Designing a minibinder for a Hyphomicrobium META domain-containing protein

The target was a META domain-containing protein from Hyphomicrobium.

Target sequence: MRAFEYAAVTTLMALALSGPSASAEEDIQIAGVTWLAEDIGGAGVVDNVASTLVIDAAGRASGSGGCNRFNGMAKIEDAKIAFGPLATSRKMCPPAVMDQERKFLQALERTSSFEIEGTFLRLLGEDGVALLRLVKSE

Starting binder: SEDRYEAILEALKAVAAKGGTKEEIERLQEQLRALYEEDPEAIGKLVAALYAEDPDDEYPEYDPYDAYRFLLRLLEFRADR

This is the structural model for those sequences.
Amino acid sequence: MRAFEYAAVTTLMALALSGPSASAEEDIQIAGVTWLAEDIGGAGVVDNVASTLVIDAAGRASGSGGCNRFNGMAKIEDAKIAFGPLATSRKMCPPAVMDQERKFLQALERTSSFEIEGTFLRLLGEDGVALLRLVKSE
Amino acid sequence: SEDRYEAILEALKAVAAKGGTKEEIERLQEQLRALYEEDPEAIGKLVAALYAEDPDDEYPEYDPYDAYRFLLRLLEFRADR
Repeated sequence: MRAFEYAAVTTLMALALSGPSASAEEDIQIAGVTWLAEDIGGAGVVDNVASTLVIDAAGRASGSGGCNRFNGMAKIEDAKIAFGPLATSRKMCPPAVMDQERKFLQALERTSSFEIEGTFLRLLGEDGVALLRLVKSE
Repeated sequence: SEDRYEAILEALKAVAAKGGTKEEIERLQEQLRALYEEDPEAIGKLVAALYAEDPDDEYPEYDPYDAYRFLLRLLEFRADR
């Protein structure tokens, strides 16, 4: 008597590993908010000198460097952001205000990504170093 | 003319919003160059209008050359890849 082989149909259920979760950051609300700088390059900000950023739905970037208004463009893709050229008027302010404005605008130009946590926005360089920390302003 | 100014402004708004082909951008840069040569102060007004600044506000005018360079560089930034 020969043993019969049972044709066991082994259904290999390939468990699809849970795919990468959809990036929750797709709903990040960077646009339409006035962001006020709290820190520029780890050096804080000058008292009563507001450096601000607004990005609109079309990617227009504007605000104040501290002395002069600026206008420009931003490209946003997921958590990546790049600022294009920035235009400013040529108003003169005290040296400390001009220094903050220069540092703020340079930090925007060096930005490659962003993170939002609660009411805070961090703009990051290519190496992930925080260049700016901003707070949502009402 | 005012018609040329308005045509340039509308093209700038479109490129700022949606980008543009290389040909569209080169054409617009040539129009900006021609306008800058004829009426440099109009270039600063284009920047203000592009960003919806109130032209009646006491706002410091852009230096015409700085505004011109800015618009040329903005168009390059918005060029399709």

Every structure and every effect on binding described here was predicted by computation rather than measured.

Design 1. The binder bearing Tyr51 to Ile and Phe70 to Pro was predicted to stick to the target worse than the starting design, the first incumbent. Tyr51, in helix 3, had lain against target Arg60, Asn71 and Gly72; Phe70, in helix 4, had covered target Asn71, Gly72 and Pro85 through Ala87. The variant could not be placed reliably, perhaps because both rings were gone and proline disrupts helices.

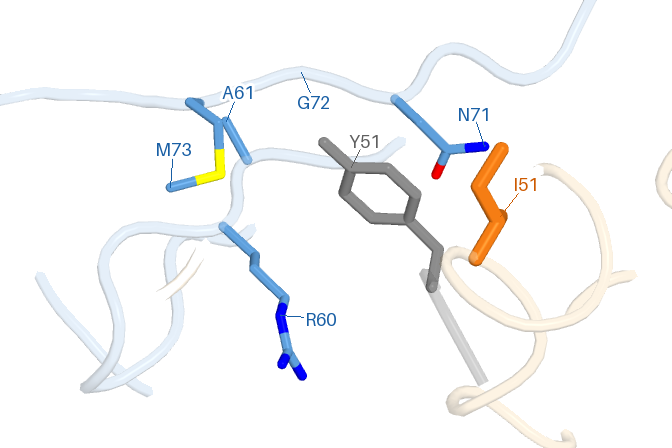
Tyr51 (gray) to Ile (orange), overlaid on the earlier pose, with target Arg60, Asn71 and Gly72 in blue. Only one of the repeated predictions is pictured each time, with dashes for its possible hydrogen bonds; the discussion ignores those that don't recur across predictions.

Design 2. Ala17 to Ser and Asp63 to Asn left the modelled binder holding the target far less tightly. The original residues had only grazed target Ala58 and Arg90, respectively, and no dependable pose emerged. Losing a negative charge near that arginine may have mattered, but such light contacts hardly explained the drop.

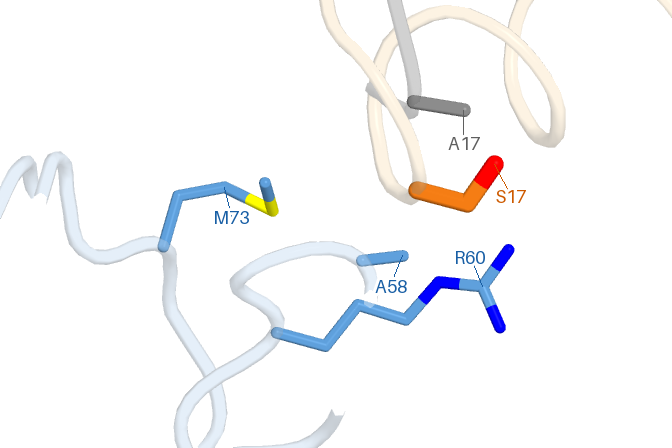
Ala17 to Ser, overlaid on the earlier pose, near target Ala58, Arg60 and Met73.

Design 3. With Asp80 to Leu introduced, predicted affinity rose, and the edit was kept. Neither side chain at this loop position made lasting target contact. Binder Asp63 gained a salt bridge to target Arg90, so the benefit was presumably indirect.

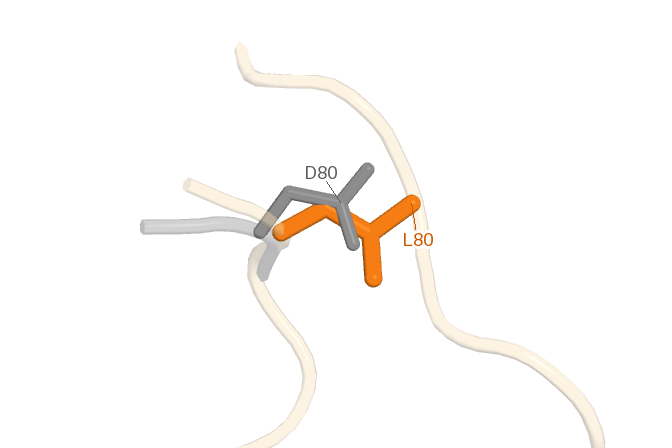
Asp80 to Leu, with no target residue close enough to draw.

Design 4. With Tyr51 to Phe and Glu61 to Asp, the computed interaction benefited greatly, and both were carried forward. Phe51 still rested on target Asn71 and Gly72, though without tyrosine's Arg60 contact or hydrogen bond to the Gly72 backbone. Asp61, in a loop, brushed target Arg90 as well as Ser89. Binder Phe77 picked up target Ala82, while binder Tyr62 lost its hydrogen bond to Asn71. A ring without a hydroxyl may be easier to bury, but neither edit was isolated.

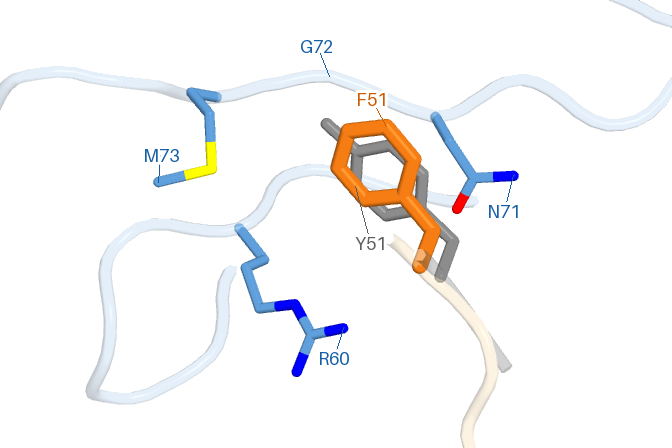
Tyr51 to Phe beside target Arg60, Asn71, Gly72 and Met73.

Design 5. By the model's reckoning, the variant with Asp61 to Leu and Phe77 to Ile was a far weaker binder than the incumbent. Phe77, in helix 4, had spanned target Met73 through Lys75 and Ala82 through Pro85; isoleucine reached only Met73, apparently a poor substitute for a broad ring. Leu61 made a backbone hydrogen bond to target Arg90, but the binder shifted and its Phe70 left target Pro85 and Leu86.

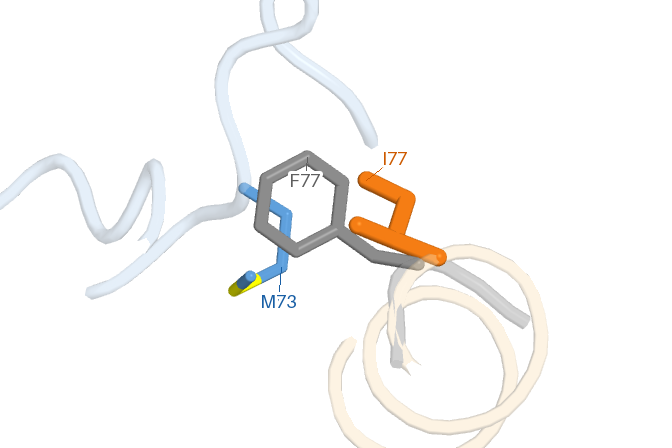
Phe77 to Ile beside target Met73, with the old binder overlaid on the new pose.

Design 6. The binder with Leu50 to Lys and Arg73 to Leu was expected to bind far less avidly than the incumbent. Position 50 lost its glancing contact with target Arg60, possibly through charge repulsion, and position 73 traded target Pro85 for Met73. In the altered pose, binder Phe51 and Phe70 both lost packing.

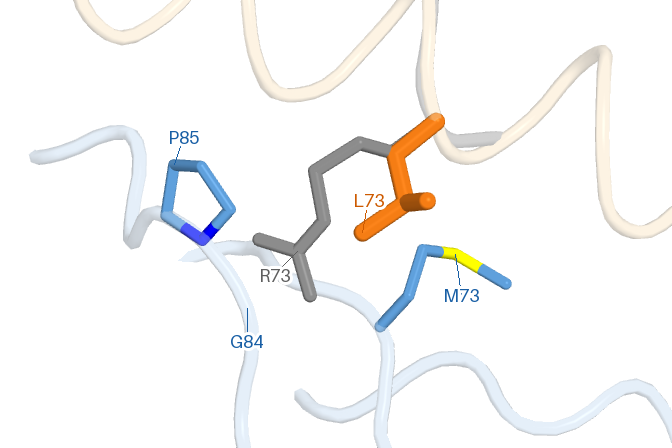
Arg73 to Leu near target Met73, Gly84 and Pro85, with the old binder overlaid on the new pose.

Design 7. The binder bearing Phe70 to Ile and Leu74 to Tyr stuck far worse in the prediction, with no trustworthy placement. Isoleucine may have covered target Pro85 through Ala87 poorly, or tyrosine may have crowded target Met73, where leucine had rested.

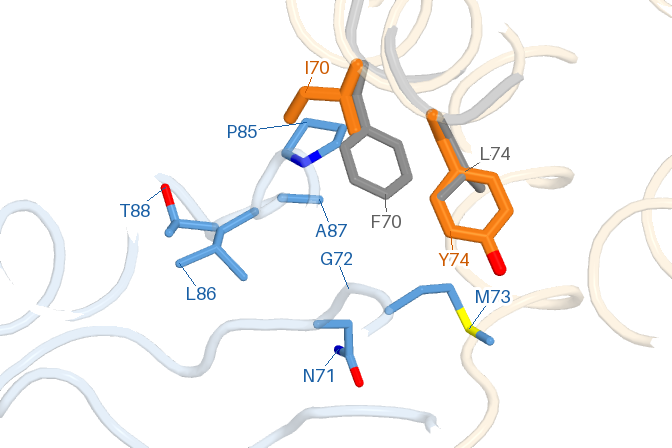
Phe70 to Ile and Leu74 to Tyr, overlaid on the earlier pose, near target Met73 and Pro85 through Thr88.

Design 8. Tyr62 to Asn and Phe77 to Met left the binder with a far looser predicted grip. The loop tyrosine had leaned on target Ala87 and Thr88, whereas asparagine merely skimmed Arg90. Met77 retained target Met73 through Lys75 and Gly84 but lost Ala82, Phe83, Pro85 and the backbone hydrogen bond to Lys75. New polar contacts with target Arg69 and Asn71 apparently could not replace the aromatic packing.

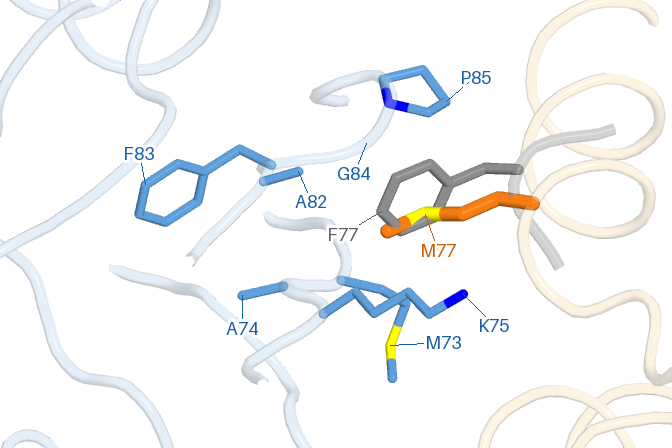
Phe77 to Met among target Met73 through Lys75 and Ala82 through Pro85.

Design 9. With Arg78 to Glu and Leu80 to Asp introduced, computed affinity fell sharply and the pose became uncertain. Arg78 had only grazed target Lys75, and Leu80 had no stable partner, so the contacts explained little. Reversing the edit from design 3 plausibly contributed.

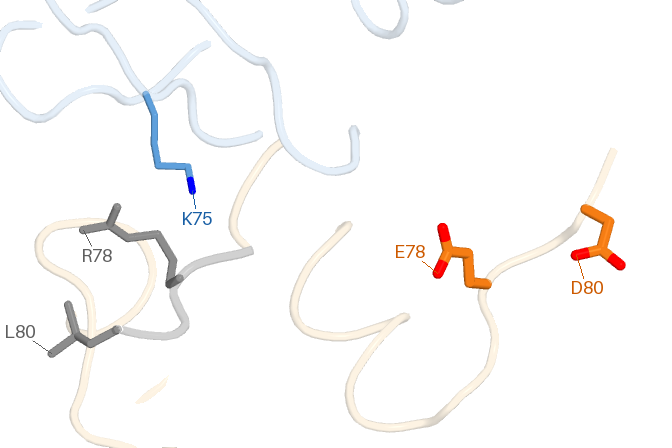
Arg78 to Glu and Leu80 to Asp, overlaid on the earlier pose, with target Lys75.

Design 10. With Phe51 to Ser and Asp63 to Glu, the modelled interaction suffered badly. Serine made only faint contacts where the ring had covered target Asn71 and Gly72. Glu63 kept the charge yet lost the salt bridge to target Arg90, suggesting that side-chain length mattered there.

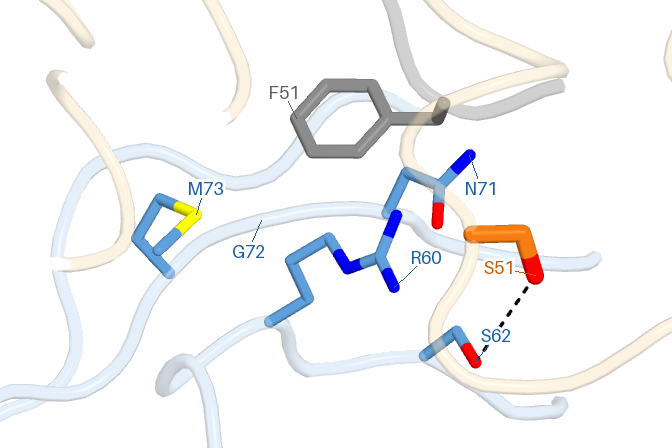
Phe51 to Ser near target Arg60, Ser62, Asn71 and Gly72.

Design 11. By the model's reckoning, the variant with Val47 to Ala and Phe70 to Tyr was a far weaker binder, with no convincing pose. Val47 had scarcely reached target Ala87. Shrinking it may have loosened the binder's own packing, or the added hydroxyl may have fitted poorly beside the target's Pro85 loop.

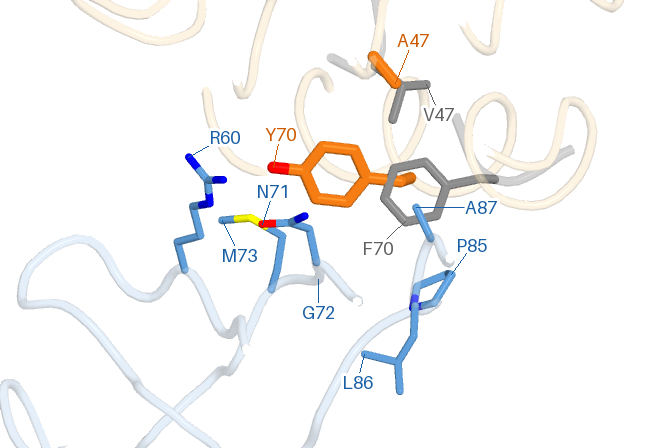
Phe70 to Tyr and Val47 to Ala near target Gly72 and Pro85 through Ala87.

Design 12. The binder with Asp63 to Asn and Leu74 to Ile was expected to bind far less avidly than the incumbent. Neutral Asn63 lost the salt bridge to target Arg90, while Ile74 still met target Met73. The missing charge was a plausible cause, although isoleucine also suits helices less well than leucine.

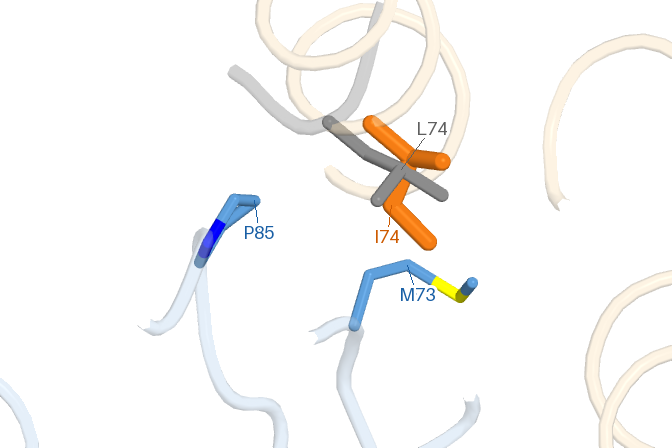
Leu74 to Ile beside target Met73 and Pro85.

Design 13. The binder bearing Phe51 to Gln and Phe70 to Gln was predicted to stick far worse, and could not be positioned with confidence. Flexible amides were probably poor replacements for rings lying on the target's Asn71 strand and Pro85 loop.

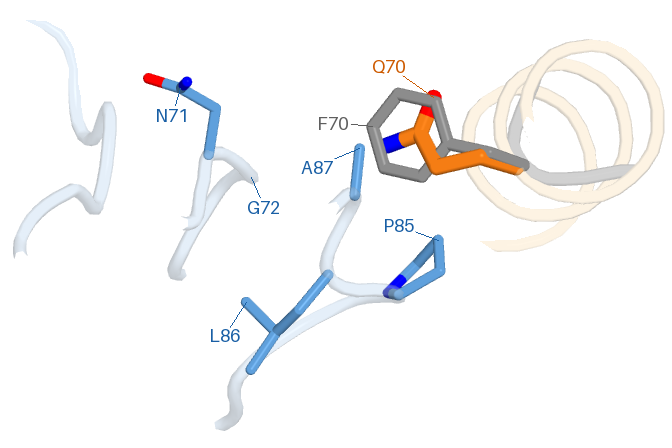
Phe70 to Gln, overlaid on the earlier pose, near target Gly72 and Pro85 through Ala87.

Design 14. Phe51 to Tyr and Arg78 to Gln left the modelled binder holding less tightly. Tyr51 regained target Arg60 but not its former hydrogen bond, Gln78 brushed target Met73 as well as Lys75, and binder Phe77 lost target Ala74. This fitted a preference for phenylalanine at 51 without proving it.

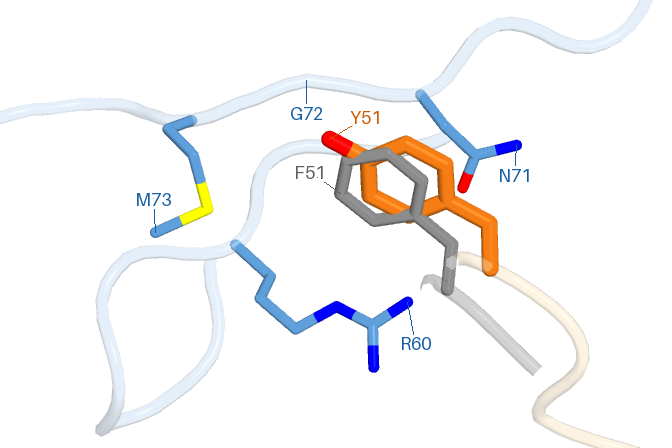
Phe51 to Tyr beside target Arg60, Asn71, Gly72 and Met73.

Design 15. With Phe70 to Asp and Arg73 to Met introduced, predicted affinity fell steeply, leaving no reliable pose. Both original residues had pressed against target Pro85, and burying a carboxylate on that nonpolar surface was likely costly.

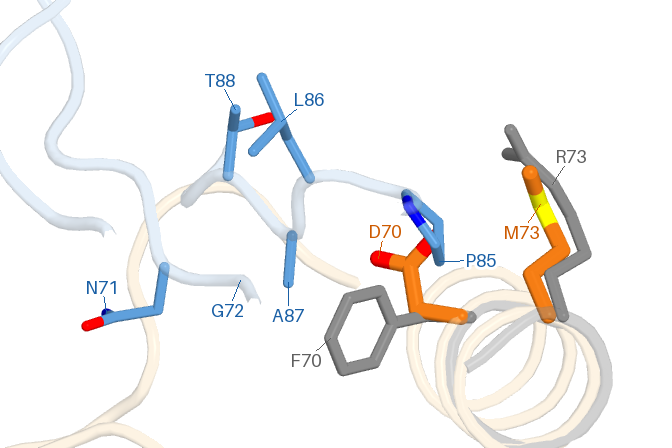
Phe70 to Asp and Arg73 to Met, overlaid on the earlier pose, near target Pro85 through Thr88.

Design 16. With Lys22 to Arg and Tyr59 to Glu, the computed interaction benefited, and this became the incumbent. Neither position, in helix 2 and a loop respectively, held target contact before or after. Binder Asp61, however, gained packing and a backbone-to-backbone hydrogen bond with target Arg90, so the loop may have settled more favorably.

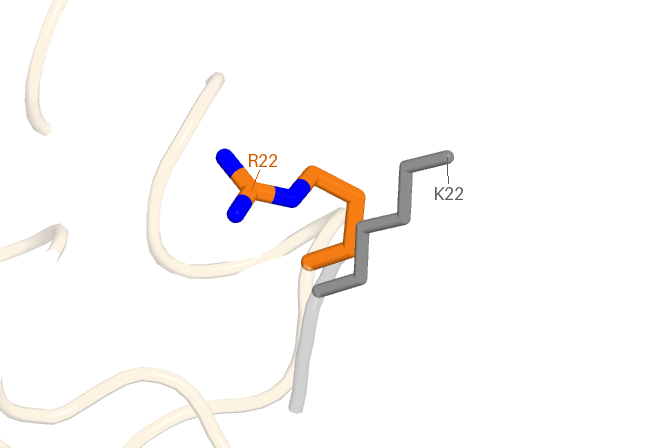
Lys22 to Arg, with no target residue close enough to draw.

Design 17. By the model's reckoning, the variant with Phe70 to Tyr and Leu74 to Glu was a far weaker binder than the incumbent. Tyr70 lost target Pro85 and Leu86, and Glu74 abandoned target Met73 for a salt bridge with Arg60. The binder moved, breaking its Asp63 bridge to target Arg90; the new ion pairs apparently did not compensate.

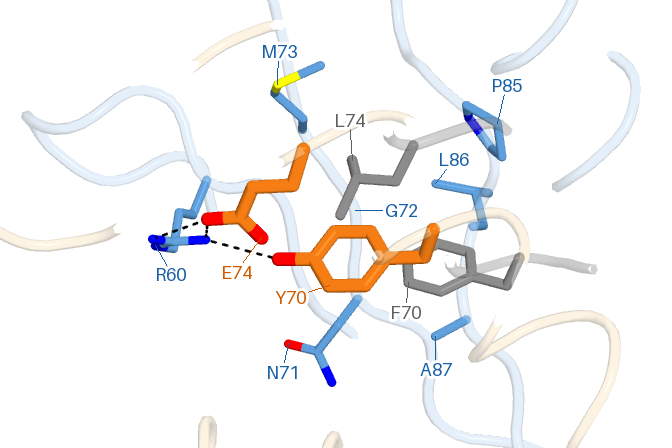
Phe70 to Tyr and Leu74 to Glu near target Arg60, Met73 and Pro85 through Ala87.

Design 16 was the best overall, with a confidently modelled interface and far better predicted binding than the start. It carried Lys22 to Arg, Tyr51 to Phe, Tyr59 to Glu, Glu61 to Asp and Asp80 to Leu.

Final binder: SEDRYEAILEALKAVAAKGGTREEIERLQEQLRALYEEDPEAIGKLVAALFAEDPDDEEPDYDPYDAYRFLLRLLEFRALR

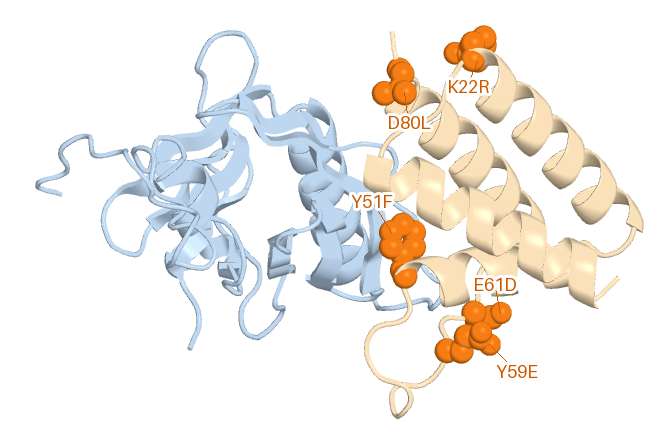
The final complex, with the target pale blue, the binder pale orange and side chains changed from the start as orange spheres.

The predictions favored phenylalanine at binder position 51, against target Arg60, Asn71 and Gly72; at 70, against Gly72 and Pro85 through Ala87; and at 77, across Met73 through Lys75 and Phe83 through Pro85. Around these, binder Leu74 covered target Met73, binder Arg73 met target Pro85, and binder Tyr62 lay along target Ala87 through Ser89. Acidic side chains completed the interface, with binder Asp61 and Asp63 paired to target Arg90, and binder Glu53 to target Arg60.

The predictions disfavored designs that removed those rings, put even tyrosine at 70, replaced Leu74, or neutralized or lengthened Asp63, although paired edits left individual blame uncertain. They favored leucine over aspartate at binder position 80, away from the contacts, and intact aromatic packing over new polar contacts gained at its expense.